# Mutating a minibinder against endolysin

Target, endolysin: MRTLDIFGYKLIQQFEGLKLQAYQDSVGIWTIGYGNISYINGKKVKKGDEITREQADLMFKSITNKFALDVAKLIDVCLTQNQFNALVSLAYNIGIGAFKGSTLLNKVNVNPNDKSIANEFLKWKYAGGKVIQGLLNRRIKESEVYFS

Starting minibinder: QEYNLTGRERFRLDIRARELVARHDDDAAFEARAEELVAGLAARMRRFAGDDDPENERLLQAVIRRRLYRHWREAR

Backbone model:
């Protein structure tokens, strides 16, 4: 499977939160919608930008599909829809570069049904040497989706 | 002991670092501002994460500095 379905979009949306007015993220990048730093046309978010809920949903779908394409290029095996949705949700959160270099991806490409993949999701829970409960909760949910 | 960035923080920091590097045309201009940029990013990232451990400020600055200078070298 190489595209998100409605359940994949909802999985990612539940963790990203919605902001209709531009704000700066943790490193000062102007961000809007569901954690987006650019619009569909590629222009960057700027201070003072505002969007409607409808625009946010369209941007989310468009930009999340680009993540899904990038994830699909890294997959060498056949996946269920649930497996694909979970991998895109992880990559959306940690970035395609970290996903590409992960032991998780390597195990998926060896055997996507390897039960130890559950533990690989859970490794992405730290900030500053501490387990962050919100990240752990997200990883648990993503792992559950992967194996559902 | 190293400061562990989340995957999101790492990905966003690399984007921000490339943006900051692109604003400076030469080595002297970049080096004159680099430590101020490192300190400012570290303070912001810690505030955003709710991290009030003072030991983490130095560790995070080291991670940021390494990534910022890497992007600078790659751009030249």
């Amino acid at each position: 499977m190489r595209t998100l379905d409605i359940f994949g979009y909802k999985l990612i949306q539940q963790f990203e939160g919605l902001k209709l007015q531009a704000y700066q993220d943790s490193v000062g990048i102007w961000t809007i919608g569901y954690g987006n730093i650019s619009y569909i046309n590629g222009k960057k978010v700027k201070k003072g930008d505002e969007i409607t809920r409808e625009q946010a949903d369209l941007m989310f779908k468009s930009i999340t599909n680009k993540f899904a394409l990038d994830v699909a290029k890294l997959i060498d095996v056949c996946l269920t829809q649930n497996q694909f949705n979970a991998l895109v949700s992880l990559a959306y959160n940690i970035g395609i570069g970290a996903f590409k270099g992960s032991t998780l991806l390597n195990k998926v490409n060896v055997n996507p049904n390897d039960k130890s993949i559950a533990n690989e999701f859970l490794k992405w829970k730290y900030a500053g040497g501490k387990v962050i409960q919100g990240l752990l909760n997200r990883r648990i949910k993503e792992s559950e989706v992967y194996f559902s | 002991q190293e400061y562990n960035l989340t995957g999101r923080e790492r990905f966003r920091l690399d984007i921000r670092a490339r943006e900051l590097v692109a604003r400076h045309d030469d080595d002297a201009a970049f080096e004159a501002r680099a430590e101020e940029l490192v300190a400012g990013l570290a303070a912001r990232m810690r505030r955003f994460a709710g991290d009030d451990d003072p030991e983490n400020e130095r560790l995070l600055q080291a991670v940021i500095r390494r990534r910022l200078y890497r992007h600078w070298r790659e751009a030249r």

All structures here are computed, and every verdict on binding comes from prediction rather than measurement.

## Trial 1: Tyr3Ser, Leu13Met

The binder's Tyr3, in its opening loop, rests on target Gly128, while Leu13 in helix 1 lies against target Val27. What happens with serine and methionine in their places?

Result: A large predicted loss, with no reliable placement on the target. Glycine leaves backbone exposed for a ring to cover, which serine may be too small to do, though either mutation could be responsible.

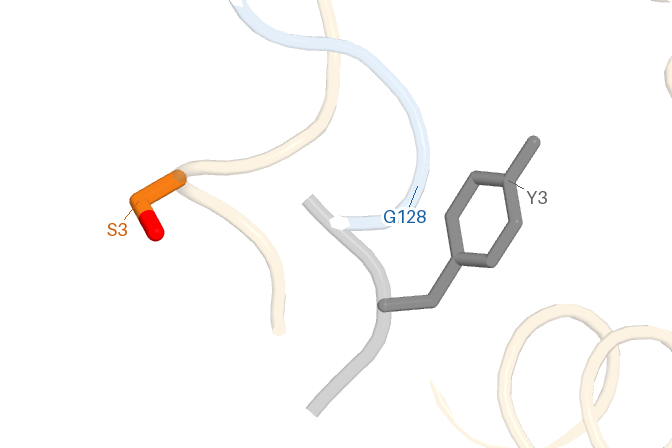
Tyr3Ser beside target Gly128, overlaid on the earlier pose, with the old side chain gray, the new one orange and the target blue. Throughout, dashed lines are the polar contacts of just the one model drawn; the description keeps to bonds found in a majority of the models.

## Trial 2: Arg16Ala, Arg44Glu

Arg16 in helix 1 hydrogen-bonds to the target's backbone at Val27, and Arg44 in helix 2 does so at Gln24 and Asp25. Both also lean on this stretch. How do alanine and glutamate compare?

Result: The variant comes out far behind in the prediction, and its pose is uncertain. Neither new side chain can donate a hydrogen bond, and glutamate may also repel Asp25.

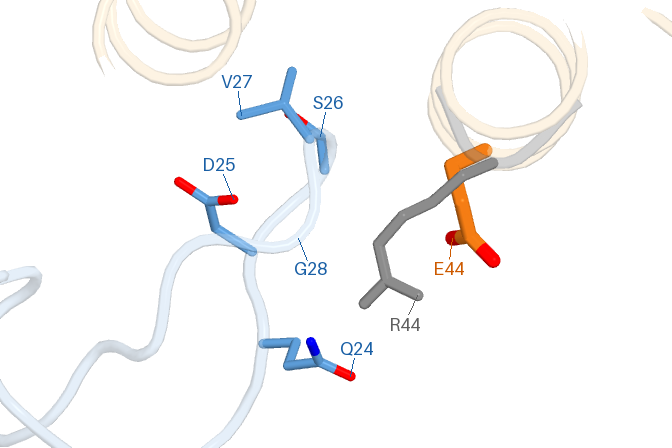
Arg44Glu, overlaid on the earlier pose, near target Gln24 through Gly28.

## Trial 3: Leu13Met, Leu41Trp

Leu13 and helix 2's Leu41 both press on target Val27. What do a flexible methionine and a broad tryptophan make of that spot?

Result: This is expected to be a weaker binder. Both only graze Val27, and new contacts from binder Asn4 to target Tyr126 and Ala127 do not compensate. Leucine's compact branch probably fits the valine better.

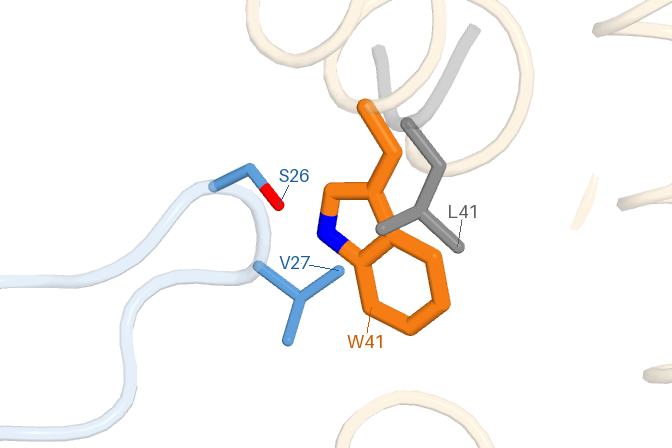
Leu41Trp beside target Ser26 and Val27.

## Trial 4: Asn4Val, Arg8Leu

Asn4 pairs its backbone with target Gly128. Arg8 in helix 1 forms a salt bridge with target Glu16 and hydrogen-bonds to the backbone of Tyr92 and Asn93. What follows if both become hydrophobic?

Result: The predicted loss is large, and no dependable pose emerges. Valine retains a backbone for pairing, but leucine cannot form a salt bridge, making position 8 the likelier cause.

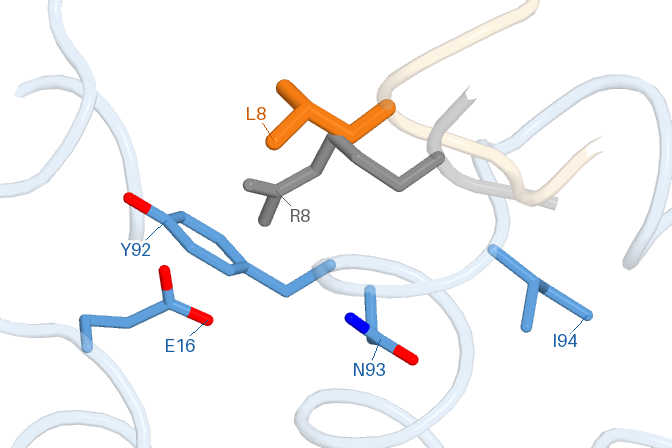
Arg8Leu among target Glu16, Tyr92, Asn93 and Ile94.

## Trial 5: Asn4Tyr, Ala43Pro, Arg46Met, Glu57Leu

Asn4 has its backbone bond to target Gly128, whereas Ala43 and Arg46 in helix 2 and Glu57 in helix 3 make no lasting target contact. How does changing all four play out?

Result: The variant comes out ahead in the prediction and becomes the incumbent, with all four mutations carried forward. Tyr4 keeps the backbone bond and adds packing on target Tyr126, although binder Leu13, Arg16 and Arg44 stop packing on Val27. The other three new residues stay off the target, so the meeting of aromatic rings is a plausible but unproven explanation.

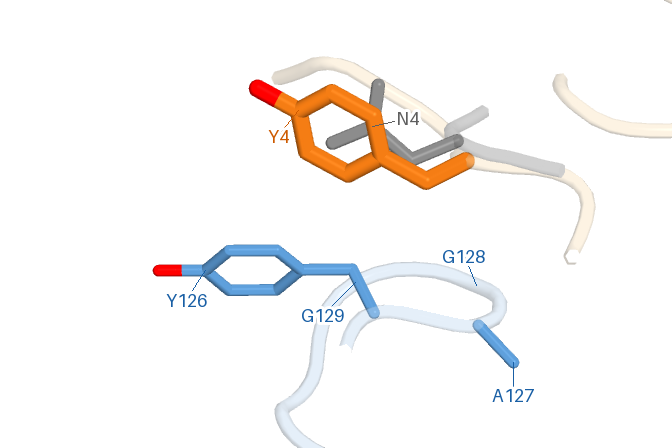
Asn4Tyr alongside target Tyr126 through Gly129.

## Trial 6: Arg16Met, Phe48His

Arg16 bonds to the backbone of target Val27 and lies on Ile29, while Phe48 in helix 2 covers target Asp25 and Ser26. How do replacements of similar size fare?

Result: The prediction puts them far behind the incumbent. Met16 packs on Val27 and Ile29 without the hydrogen bond, His48 keeps only Ser26, and binder Arg44 loses its bonds to Gln24 and Asp25. Packing alone seems a poor substitute for bonds to this backbone.

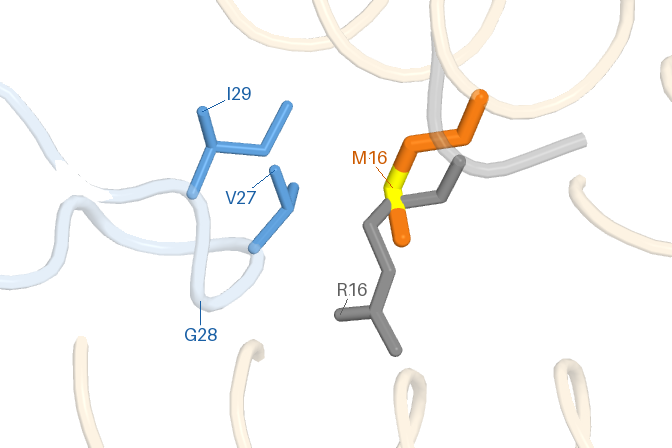
Arg16Met next to target Val27, Gly28 and Ile29.

## Trial 7: Arg16Tyr, Arg44Asp

Between them, Arg16 and Arg44 now hydrogen-bond to the target's backbone from Gln24 through Val27. What about tyrosine and aspartate here?

Result: A much weaker binder is expected, with no trustworthy pose. Tyrosine is a stiffer hydrogen-bond donor than arginine, and short, negative aspartate is probably ill suited to the carbonyl oxygens ahead of it.

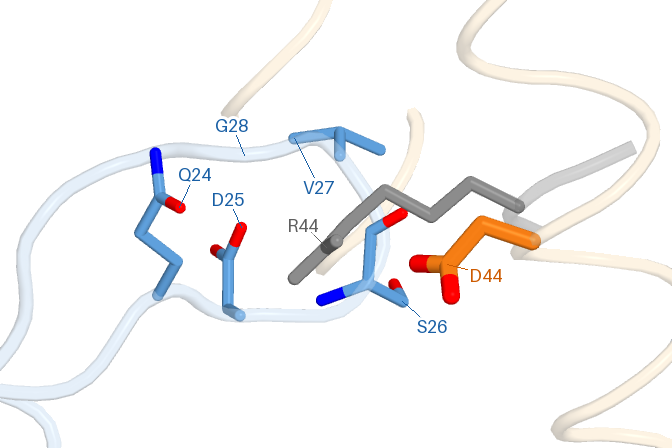
Arg44Asp, superimposed on the earlier pose, with target Gln24 through Gly28.

## Trial 8: Glu2Tyr, Tyr3Thr, Tyr4Gln, Phe48Arg

Glu2 brushes target Gly128 and Gly129, Tyr3 and Tyr4 lie on Gly128 and Tyr126, and Phe48 covers Asp25 and Ser26. What comes of redistributing the aromatic rings?

Result: A large predicted loss, leaving the binder's position unresolved. Three rings that packed on the target are gone, and one at position 2 apparently cannot make up for them.

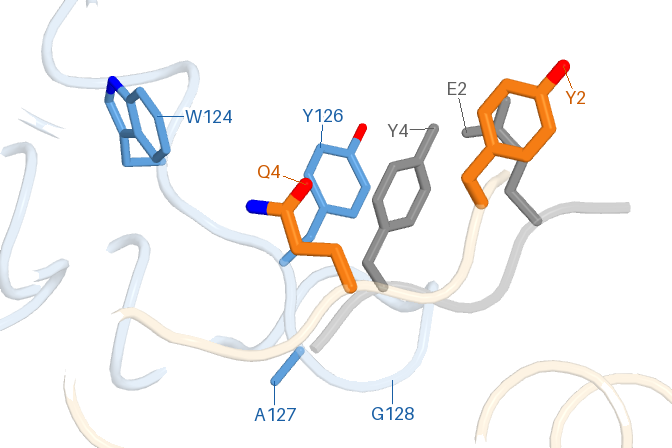
Tyr4Gln and Glu2Tyr near target Trp124, Tyr126, Ala127 and Gly128.

## Trial 9: Tyr4Ser, Thr6Ala, Met46Arg, Ala49Thr

In the opening loop, Tyr4 contacts target Tyr126 and Gly128, and Thr6 touches Ala127 and Leu135. Met46 and Ala49 in helix 2 have no steady target partner. Where do these four mutations leave the design?

Result: It comes out behind in the prediction. Ser4 only skims the target, as does Thr49, and Arg46 stays clear. Ala6 gains a backbone bond to Tyr126 but loses Leu135. Reduced packing by the loop is the likely cost.

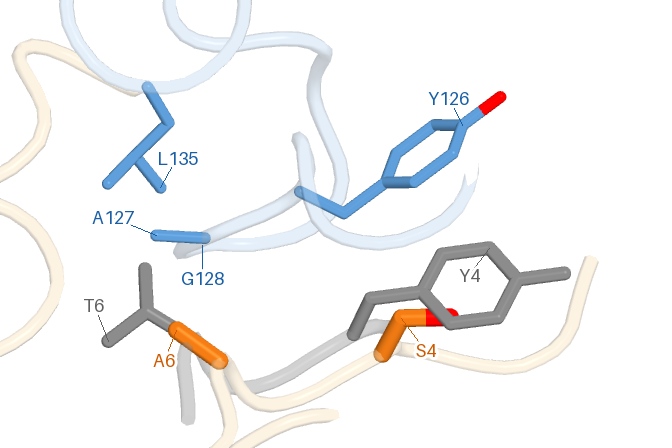
Tyr4Ser and Thr6Ala with target Tyr126, Ala127, Gly128 and Leu135.

## Trial 10: Tyr3Phe, Tyr4Ser, Arg10Lys, Phe48Ile

Tyr3, Tyr4 and Phe48 pack as before, and Arg10 in helix 1 lightly touches target Ala98 and Trp124. What is the effect of this mix?

Result: The variant is expected to bind much more weakly. Phe3 still covers Gly128, so that contact needs no hydroxyl. However, Ser4 loses Tyr126, Ile48 loses Asp25, and Lys10 makes no lasting contact. These losses may add up.

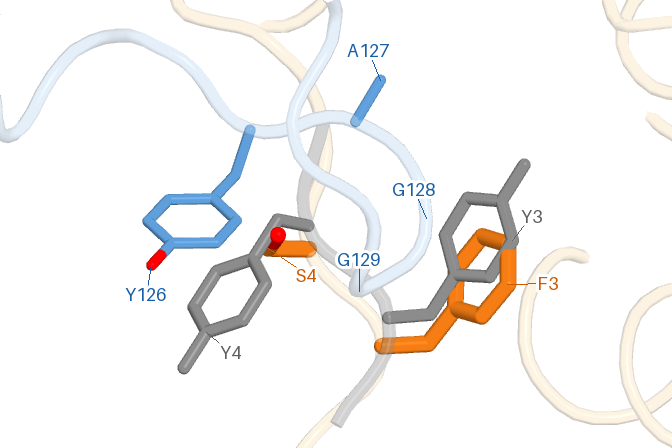
Tyr4Ser and Tyr3Phe beside target Tyr126 through Gly129.

## Trial 11: Arg8Tyr, Arg10Leu, Ile15Met, Phe48Asn

Arg8 pairs with target Glu16 but sits near the like-charged Arg138. Arg10 grazes Ala98 and Trp124, Ile15 in helix 1 meets target Ile29 and Ile37, and Phe48 covers Asp25 and Ser26. How does an uncharged set perform?

Result: It falls far behind in the prediction, without a credible pose. Any relief from repulsion may be outweighed by losing the salt bridge, though the four mutations cannot be separated.

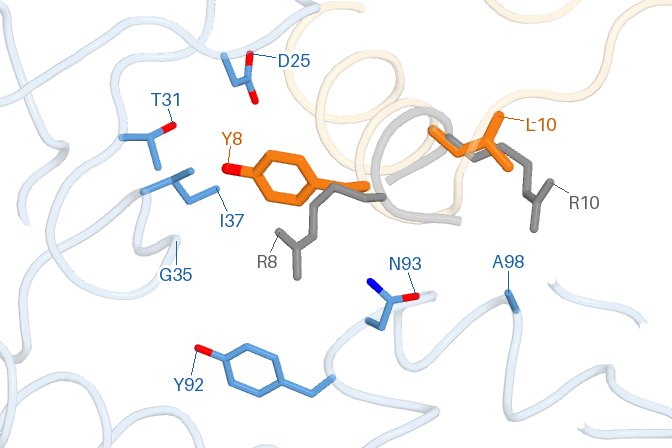
Arg8Tyr and Arg10Leu, overlaid on the earlier pose, with target residues including Tyr92, Asn93 and Ala98.

## Trial 12: Phe11Asp, Asp26Ser

Phe11 in helix 1 originally touched target Gly95, but in the incumbent neither it nor the binder's loop residue Asp26 holds a target contact. What does replacing them do?

Result: A large predicted gain makes this the incumbent, and both mutations are kept. Asp11 merely brushes Gly95, and binder Ser26 stays off the target. Elsewhere, Arg10 gains a hydrogen bond to the backbone of target Ile94, Tyr4 adds Ala127, and Leu13 regains Val27, while Thr6 loses its packing and Arg8 its backbone bond to Asn93. Removing a bulky ring may let helix 1 settle differently, but the new residues' own contacts do not explain the gain.

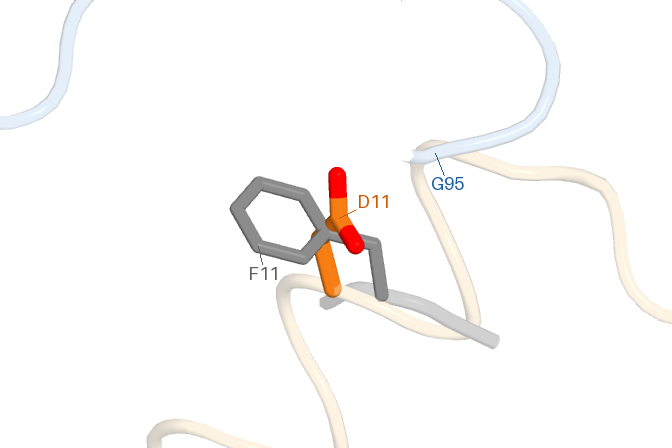
Phe11Asp near target Gly95.

## Trial 13: Glu2Pro, Arg10Glu

Glu2 skims target Gly128 and Gly129, and Arg10 now bonds to the backbone of Ile94. What do proline and a charge reversal bring?

Result: A weaker binder is expected. Pro2 touches as lightly as before, but Glu10 has no steady contact and Tyr4 slips off Ala127. Glutamate's inability to donate the Ile94 bond probably contributes.

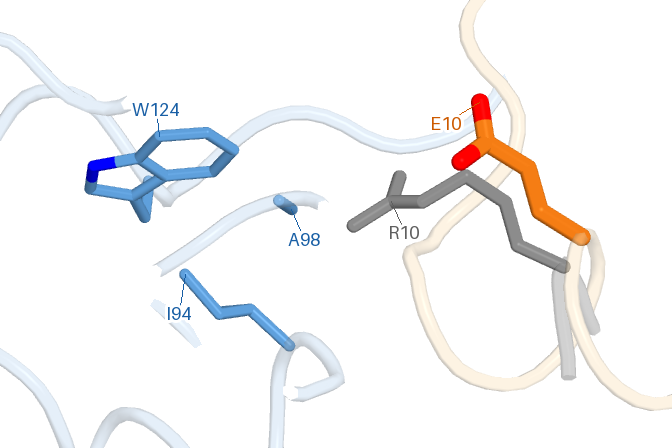
Arg10Glu with target Ile94, Ala98 and Trp124.

## Trial 14: Tyr4Ser, Arg10Lys, Asp11Glu, Ala29Glu

Tyr4 spans target Tyr126 through Gly128, Arg10 bonds to Ile94, and Asp11 brushes Gly95. The binder's Ala29 in helix 2 has no regular target contact. What if positions 10 and 11 keep their charges while the other two change character?

Result: The predicted loss is large. Ser4 retains only the backbone bond, and the other new residues make no steady contact. Charge alone seems insufficient at position 10, since lysine does not reproduce arginine's bond.

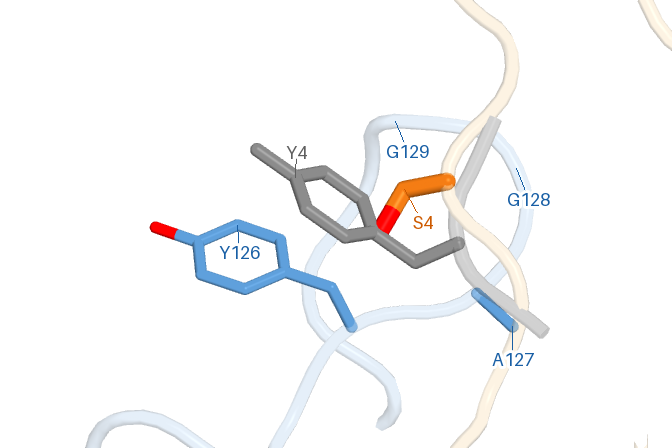
Tyr4Ser against target Tyr126 through Gly129.

## Trial 15: Tyr3Phe, Tyr4Ser, Arg10Lys, Asp11Arg

Tyr3 rests on target Gly128, Tyr4 on Tyr126 and Ala127, Arg10 bonds to Ile94, and Asp11 grazes Gly95. How does this combination, with arginine moved one place along, compare?

Result: It comes out far behind in the prediction. Phe3 holds Gly128, and Arg11 bonds to the backbone of target Tyr92 and Asn93. Those bonds apparently cannot offset Ser4's lost packing and Lys10's missing bond.

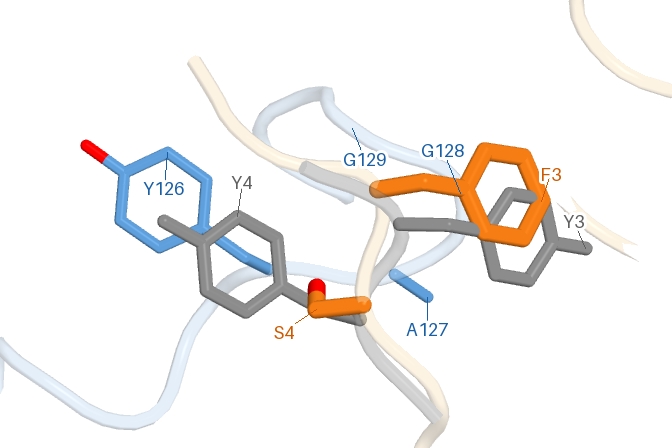
Tyr4Ser and Tyr3Phe along target Tyr126 through Gly129.

## Trial 16: Tyr4Ala, Glu9Asp, Ile15Ser, Leu41Ile

Tyr4 lies on target Tyr126 and Ala127, Glu9 in helix 1 brushes target Ser26, Ile15 meets Ile29, and Leu41 meets Val27. What do three shorter side chains and an isomer do?

Result: A large predicted loss. Asp9 hydrogen-bonds to Ser26, Ile41 keeps Val27, and binder Asp51 gains a salt bridge to target Lys130. Yet Ala4 loses Tyr126, Ser15 hardly reaches Ile29, Leu13 leaves Val27, and Arg44 drops its bond to Ser26. The lost hydrophobic packing probably outweighs the polar additions.

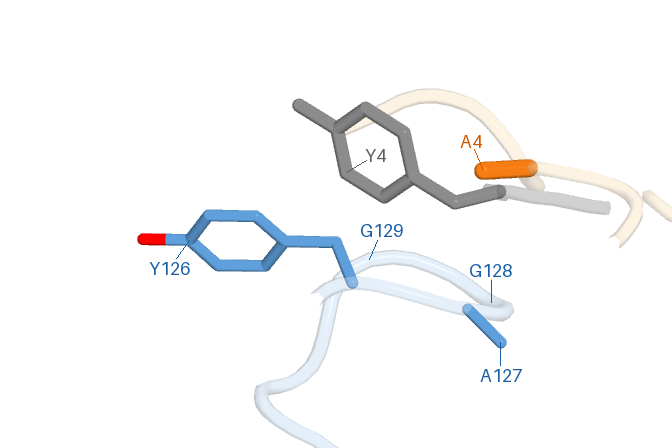
Tyr4Ala beside target Tyr126 through Gly129.

## The final design

The best design overall comes from trial 12 and carries Asn4Tyr, Phe11Asp, Asp26Ser, Ala43Pro, Arg46Met and Glu57Leu. It is expected to be a much stronger binder than the start, and its interface is modelled with confidence.

Final sequence: QEYYLTGRERDRLDIRARELVARHDSDAAFEARAEELVAGLAPRMMRFAGDDDPENLRLLQAVIRRRLYRHWREAR

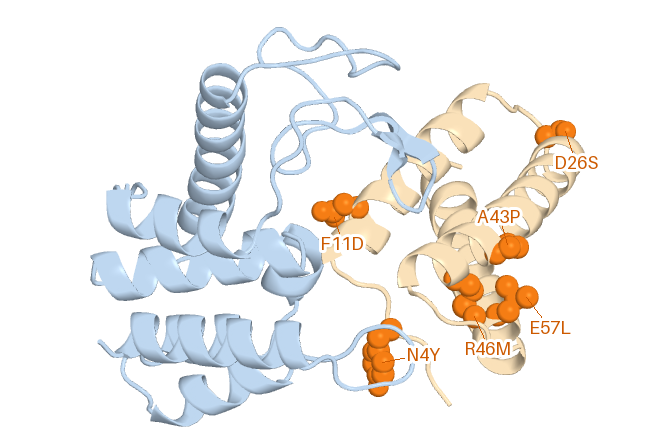
The final complex, with the target pale blue, the binder pale orange and side chains that differ from the start as orange spheres.

## What this target wants

The predictions favor arginines that reach the target's acids and exposed backbone. Binder Arg8 pairs with Glu16, Arg10 bonds to Ile94, Arg16 to Val27, and Arg44 to Asp25 and Ser26. Arg12, never mutated, pairs with Asp25 and bonds to Thr31 and Gly35.

They also favor close packing. Aromatic rings at binder positions 3 and 4 cover the target's Tyr126 through Gly128, and Phe48 covers Asp25 and Ser26. Leu13, Leu41 and Met45 gather around target Val27, while Ile15 meets Ile29. Position 11 fares best as aspartate, in company with serine at binder position 26.

On these predictions, avoid replacing the interface arginines, even with lysine at position 10, shrinking positions 4 or 15, putting tryptophan at 41, or giving up Phe48. Because every trial combines mutations, these preferences rest on patterns across variants, and no single position's contribution is isolated.